Designing a nanobody against a RimJ/RimL N-acetyltransferase

The surface this nanobody covers combines helices rich in charged side chains with hydrophobic residues from neighbouring helices, strands and loops. It belongs to a RimJ/RimL family protein N-acetyltransferase from Bacillota. Every structure and binding effect described here is computed, not measured.

Target sequence: MDIRYRKVKKEDGYEWYTLLDSVWRVAYSEIFPKELFDARDYAREDRARGFTEEKFLGERKIAYVAECEEKIVGLMFGSLDSDYEYFKNDFADLVALYVYPEYQGMGIGTALRDIFVDWAKGKNSKQMVIGVLKDNTKARKVYESWGGKLSEYEHEFVQMNVGYPEVFYTFEI

Starting nanobody: QVQLQESGGGLVQPGGSLRLSCAASGSISSNTVFGWYRQPPGKQREWVATIAGDGSTDYADSVKGRFAISRDNAKNTVYLQMNDLKPEDTAVYYCNAYDLIDFSWGQGTQVTVSS

Predicted complex (target, then binder):
Amino acid sequence: MDIRYRKVKKEDGYEWYTLLDSVWRVAYSEIFPKELFDARDYAREDRARGFTEEKFLGERKIAYVAECEEKIVGLMFGSLDSDYEYFKNDFADLVALYVYPEYQGMGIGTALRDIFVDWAKGKNSKQMVIGVLKDNTKARKVYESWGGKLSEYEHEFVQMNVGYPEVFYTFEI
Amino acid sequence: QVQLQESGGGLVQPGGSLRLSCAASGSISSNTVFGWYRQPPGKQREWVATIAGDGSTDYADSVKGRFAISRDNAKNTVYLQMNDLKPEDTAVYYCNAYDLIDFSWGQGTQVTVSS
Repeated sequence: MDIRYRKVKKEDGYEWYTLLDSVWRVAYSEIFPKELFDARDYAREDRARGFTEEKFLGERKIAYVAECEEKIVGLMFGSLDSDYEYFKNDFADLVALYVYPEYQGMGIGTALRDIFVDWAKGKNSKQMVIGVLKDNTKARKVYESWGGKLSEYEHEFVQMNVGYPEVFYTFEI
Repeated sequence: QVQLQESGGGLVQPGGSLRLSCAASGSISSNTVFGWYRQPPGKQREWVATIAGDGSTDYADSVKGRFAISRDNAKNTVYLQMNDLKPEDTAVYYCNAYDLIDFSWGQGTQVTVSS
């Protein structure tokens, strides 16, 4: 199976959000209300039309996809400008890392992470951070297996006026 | 992430008008898609209107011709002009933002249409 990794391009928008929303529904179905996933599905075409290279790429942003036989099967987005004040200015933030369930366990997620890490090192970052819902035990085990250290910082991730605990793993890079 | 704060809700008589505002801050771009949703008493949250980054708009059938969504990019504010209000329009109205990775939702503003 031949997996190619490349920067996003404008034409990826529909596949990007299809992947993102599909994996969200699988990963978070027991956490978030159904109405959230339906709202994301409804907005997919509008979000895809707004997808641009400028929004996802730049001096301080990176986004990559993994392709298998010209299908996008994985995505990564990261930023040097974390939205979390606790990590602002000191941590490169791996904001999103998602792979279709049927393509998991093949090293795709690790390859996308390594692309982000190499890029962040090239920007002279010494640390990175990834946030995760506290109750997402599967993803937390992955980050721990990568050597992540659990931060003392917690955040309340609010969706549809309900708060969900979010925790963070940090890495020296 | 985008932070959203709605305002402009209130009590209005049938046939009246209200204008809702949604002030947005944080990681906003010209590509950000905004929407209005509402949650009537005892019902699930439902879509009302969307405005895309290119300014194109779309509406639920129940509000077409009565509601108008607009945006002021200089102020990072989205509006919902609601005309010819009916009792069935009573709901908490929520602004949301559709961008890169995350959905963001406001706290909501109550609209009550009653004599």

Residues are numbered sequentially along each chain, not by an antibody scheme. Each round mutates the template, meaning the best binder so far.

1. Q: Is the F103D version predicted to be a better binder than the template? A: No, it is predicted to be poorer, and the template stays. In the binder's CDR3, F103 lies against target L36, A39, R40 and R47. Aspartate trades that packing for a salt bridge to target R40 and an added hydrogen bond to Q159. These polar links apparently cannot replace the ring's nonpolar contact.

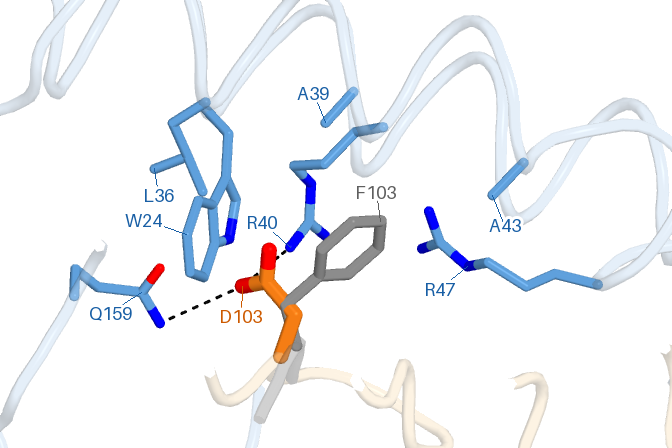
F103D near target L36, A39, R40, R47 and Q159, with the old side chain gray, the new one orange and target residues blue. These views use one predicted model apiece and draw its polar contacts as dashes; the discussion ignores those that don't recur across predictions.

2. Q: How does predicted affinity change with Y98V/I101F? A: It falls sharply, and both mutations are dropped. In the template's CDR3, Y98 rests on target A43 and R47, while I101 nestles among target L20, F77 and A96. The mutant cannot be placed reliably on the target. Lost tyrosine contacts or crowding by phenylalanine could be responsible, but this round cannot separate them.

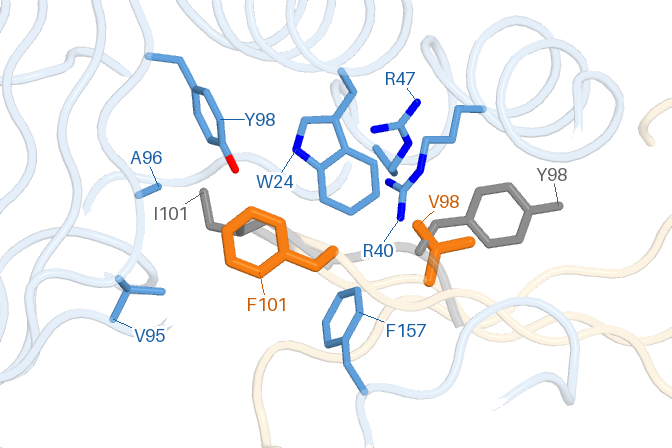
Binder mutations Y98V/I101F, with target residues including W24, R40, R47, V95 and A96.

3. Q: Would I101Y help or hurt the modelled interaction? A: It hurts badly, so the template stands. Isoleucine fits against target L20, F77 and A96, with its backbone hydrogen-bonded to R40, whereas tyrosine yields no dependable binding geometry. A likely inference is that this hydrophobic pocket cannot accommodate a large ring with a polar tip.

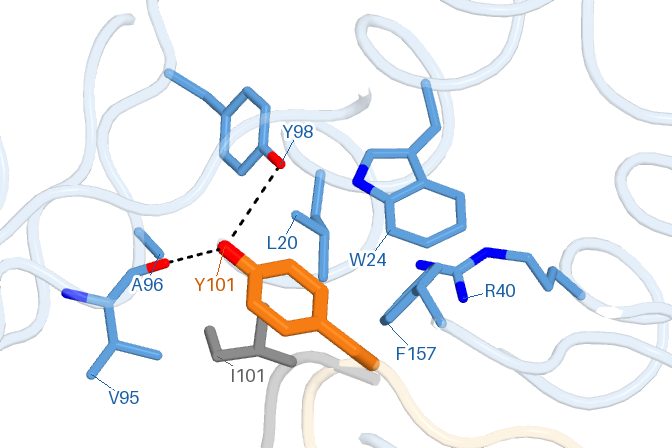
I101Y among target L20, W24, R40, V95, A96 and F157.

4. Q: What does I28K do to predicted affinity? A: It leaves it about unchanged and is not kept. Neither isoleucine nor lysine at this CDR1 position makes lasting contact with the target, which probably explains why the added charge matters so little.

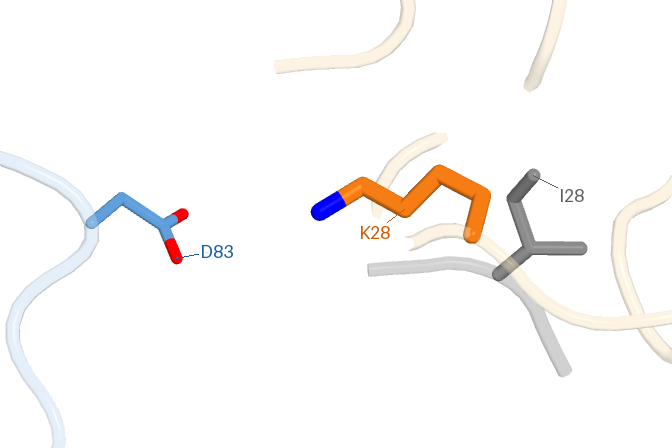
I28K, shown with target D83.

5. Q: After T50L, is the binder expected to bind more or less avidly? A: Less avidly, it seems, so threonine stays. In CDR2, T50 only grazes target D46, and leucine just brushes D46 and R49. These faint contacts explain little, though a purely nonpolar side chain may suit such charged neighbours poorly.

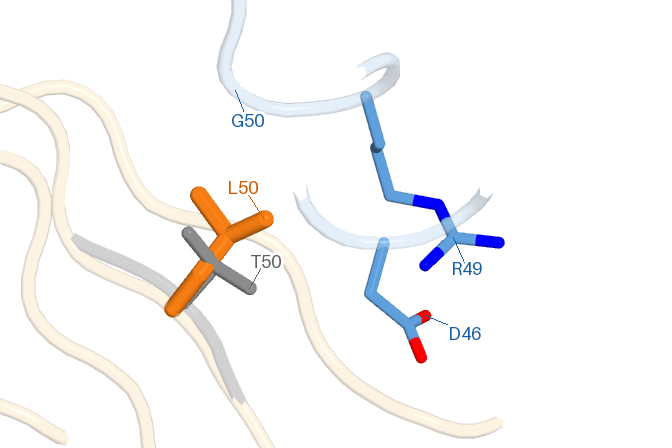
T50L near target D46, R49 and G50, with the old binder laid onto the new pose.

6. Q: Does D54I/Y98Q make a better predicted binder than the template? A: No, probably a poorer one, and it is set aside. In CDR2, isoleucine loses the glancing contact of D54 with target R49. In CDR3, glutamine gives up tyrosine's packing against target A43, but stays against R47 and hydrogen-bonds to it and to the A39 backbone. Either mutation could account for the likely loss.

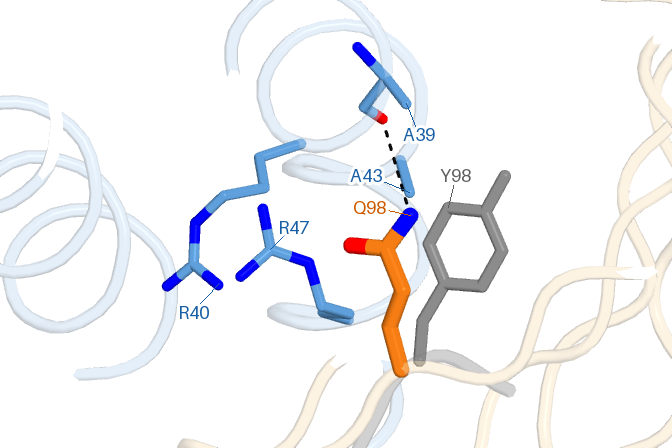
Y98Q beside target A39, R40, A43 and R47.

7. Q: What change in predicted affinity follows T50S? A: It holds steady, and the template is retained. Serine turns threonine's marginal contact with target D46 into a hydrogen bond. Such a bond may gain little because both partners could otherwise bond to water.

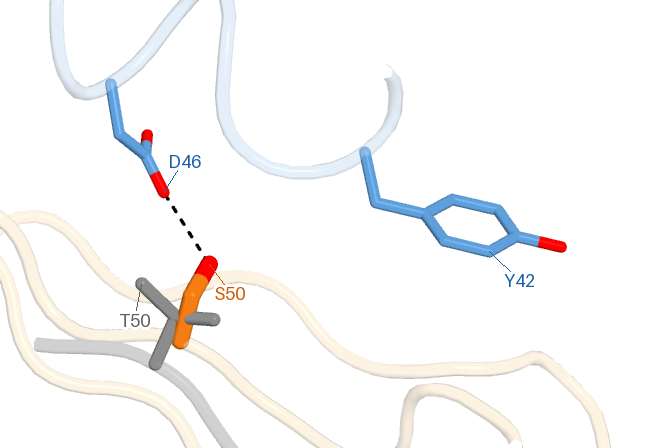
T50S with target Y42 and D46.

8. Q: Would F103A help or hurt predicted binding? A: It hurts greatly and is discarded. Alanine removes the ring that covers target L36, A39, R40 and R47, and no convincing bound arrangement emerges. Together with round 1, this suggests that binder position 103 needs substantial nonpolar surface.

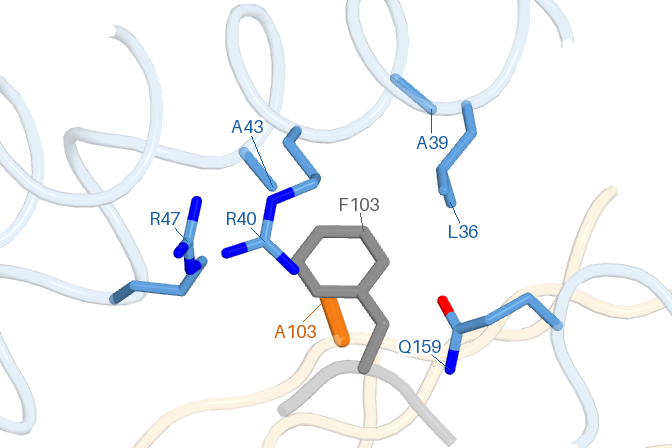
F103A with target L36, A39, R40, A43 and R47.

9. Q: What does V33D/I101V do to computed affinity? A: It raises it greatly, and this design becomes the template. In CDR1, V33 lies against target D46, whereas aspartate forms a salt bridge with target K55. The smaller V101 keeps target F77 and A96 as partners and adds V95, while losing L20 and the backbone bond to R40. The whole binder shifts, bringing its framework residues Q1, Y37 and R45 to target V158, A43 and Y42, respectively. Charge pairing and a different pocket fit may both contribute, but neither mutation is tested alone.

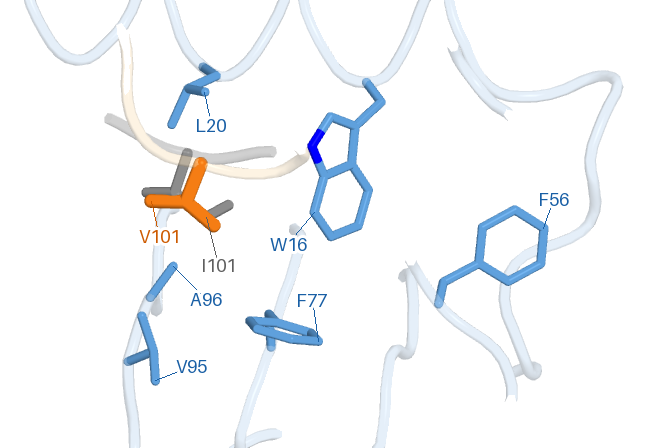
I101V among target W16, L20, F56, F77, V95 and A96.

10. Q: After N31D, does the modelled binder hold on more or less avidly? A: Apparently neither, so asparagine stays. In the shifted pose, N31 of CDR1 touches target E54 and K55 and hydrogen-bonds to the E54 backbone. Aspartate keeps the K55 contact but exchanges E54 for a salt bridge with target K61, plausibly an even trade.

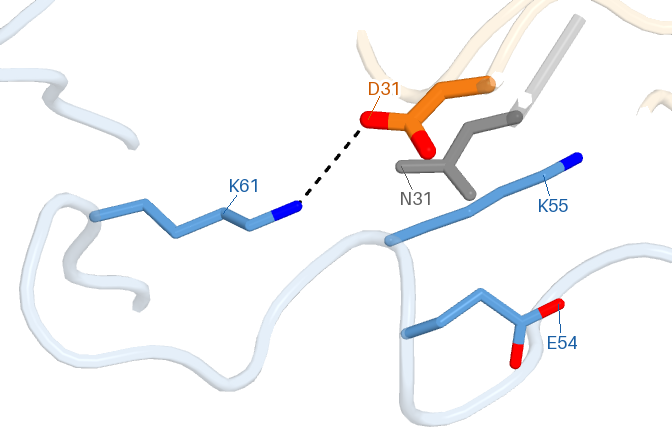
N31D beside target E54, K55 and K61.

11. Q: Is N31E/D58E predicted to bind better than the template? A: No, far more poorly, and neither mutation is kept. Binder E31 swaps its predecessor's contacts with target E54 for a salt bridge to K61, much as aspartate does. In CDR2, E58 preserves the salt bridge that D58 makes with target R49. Binder Y98 loses its hydrogen bond to the target D46 backbone. The longer side chains may disturb the fit, but the contacts do not explain so large a drop.

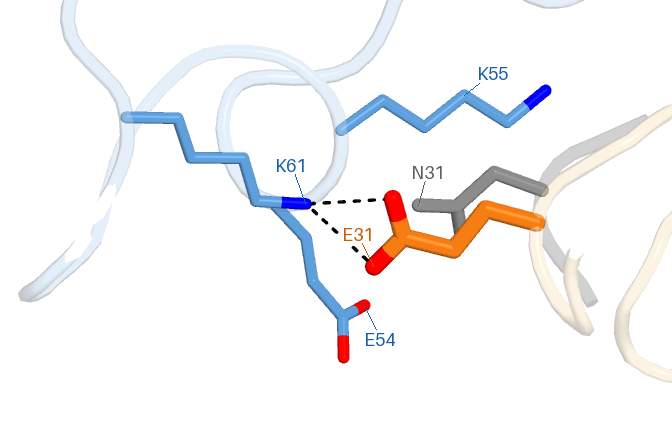
N31E beside target E54, K55 and K61.

12. Q: How does predicted affinity respond to A52L? A: It falls steeply, so alanine remains. In CDR2, A52 has no persistent target contact, while leucine reaches target G50. Binder L100 meanwhile loses its hold on target W16 and F51, although new backbone bonds form to target Y17 and K55. The added bulk may tilt the binder and unseat CDR3.

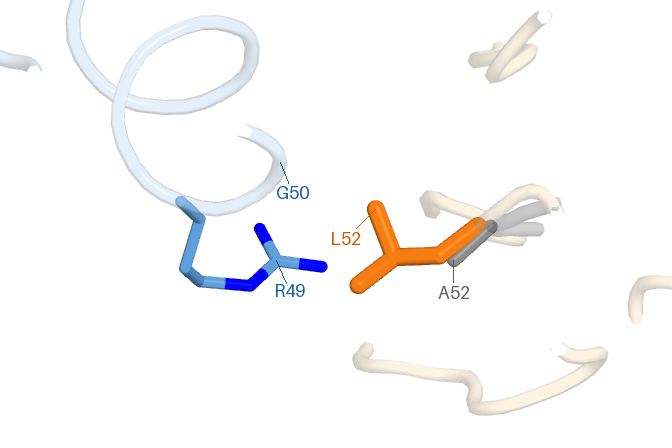
A52L with target R49 and G50.

13. Q: Would F103L help or hurt the computed interaction? A: It helps, and leucine joins the template. Here F103 contacts target A39, R40, A43 and R47, with a backbone bond to Q159. Leucine retains R40, A43 and R47, while binder framework residue W47 gains packing against target D46 and R49 and a hydrogen bond to D46. A smaller but still substantial hydrophobic side chain may let the framework settle closer.

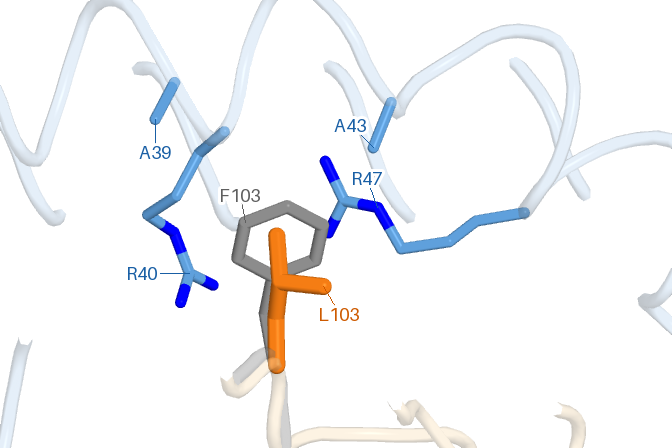
F103L against target A39, R40, A43 and R47.

14. Q: What does L103I do to predicted affinity? A: It lowers it a great deal, so leucine stays. Isoleucine keeps contact with target R40 but loses A43 and R47. Binder W47 also loses its bond to target D46, and binder L100 its packing against target W16 and F51. Since these side chains are isomers, shape is the likely cause: isoleucine branches nearer the backbone.

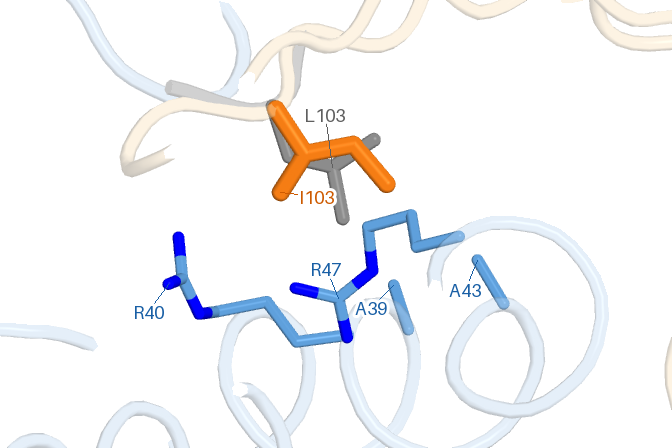
L103I with target A39, R40, A43 and R47.

15. Q: After T50K, is binding predicted to be more or less avid? A: Apparently neither, and threonine is retained. In this template, T50 already touches and hydrogen-bonds to target D46. Lysine forms a salt bridge there but also brings its positive charge near target R49, so attraction and repulsion may cancel.

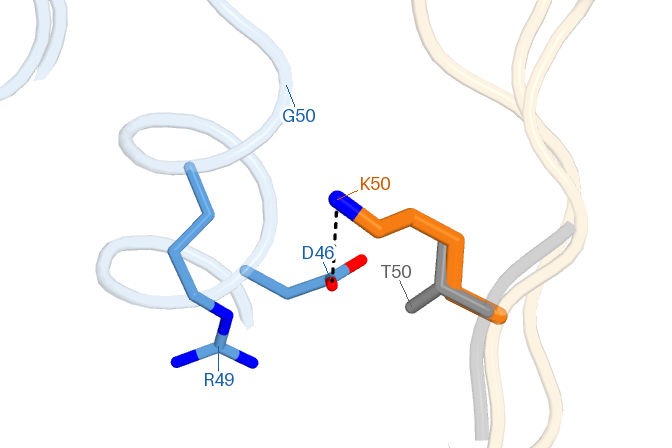
T50K near target D46, R49 and G50.

The best design overall comes from round 13, carries V33D/I101V/F103L, and is predicted to bind far better than the starting nanobody.

Final sequence: QVQLQESGGGLVQPGGSLRLSCAASGSISSNTDFGWYRQPPGKQREWVATIAGDGSTDYADSVKGRFAISRDNAKNTVYLQMNDLKPEDTAVYYCNAYDLVDLSWGQGTQVTVSS

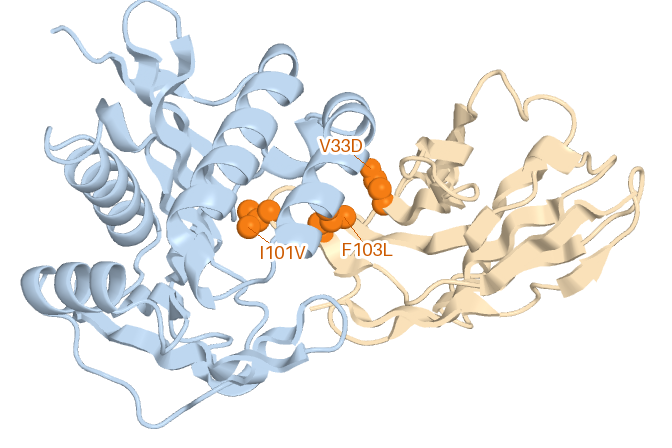
The final complex, with the target pale blue, the binder pale orange and the side chains changed by V33D/I101V/F103L as orange spheres.

Against this target, the predictions favor a CDR3 with well-fitted aliphatic side chains. Binder L100 sits among target W16, F51, F56 and F77, binder V101 against target F77, V95 and A96, and binder L103 across target R40, A43 and R47. Around this core, binder D33 and D58 pair with target K55 and R49, while binder W47, T50 and Y98 hydrogen-bond to target D46. The support for D33 and V101 applies to them as a pair.

The predictions argue against tyrosine at binder position 101, alanine, aspartate or isoleucine at 103, and leucine at 50 or 52. They also disfavor Y98V/I101F, N31E/D58E and probably D54I/Y98Q. A new salt bridge at binder position 31 or 50 brings no predicted gain by itself, so judge each added contact by what it displaces.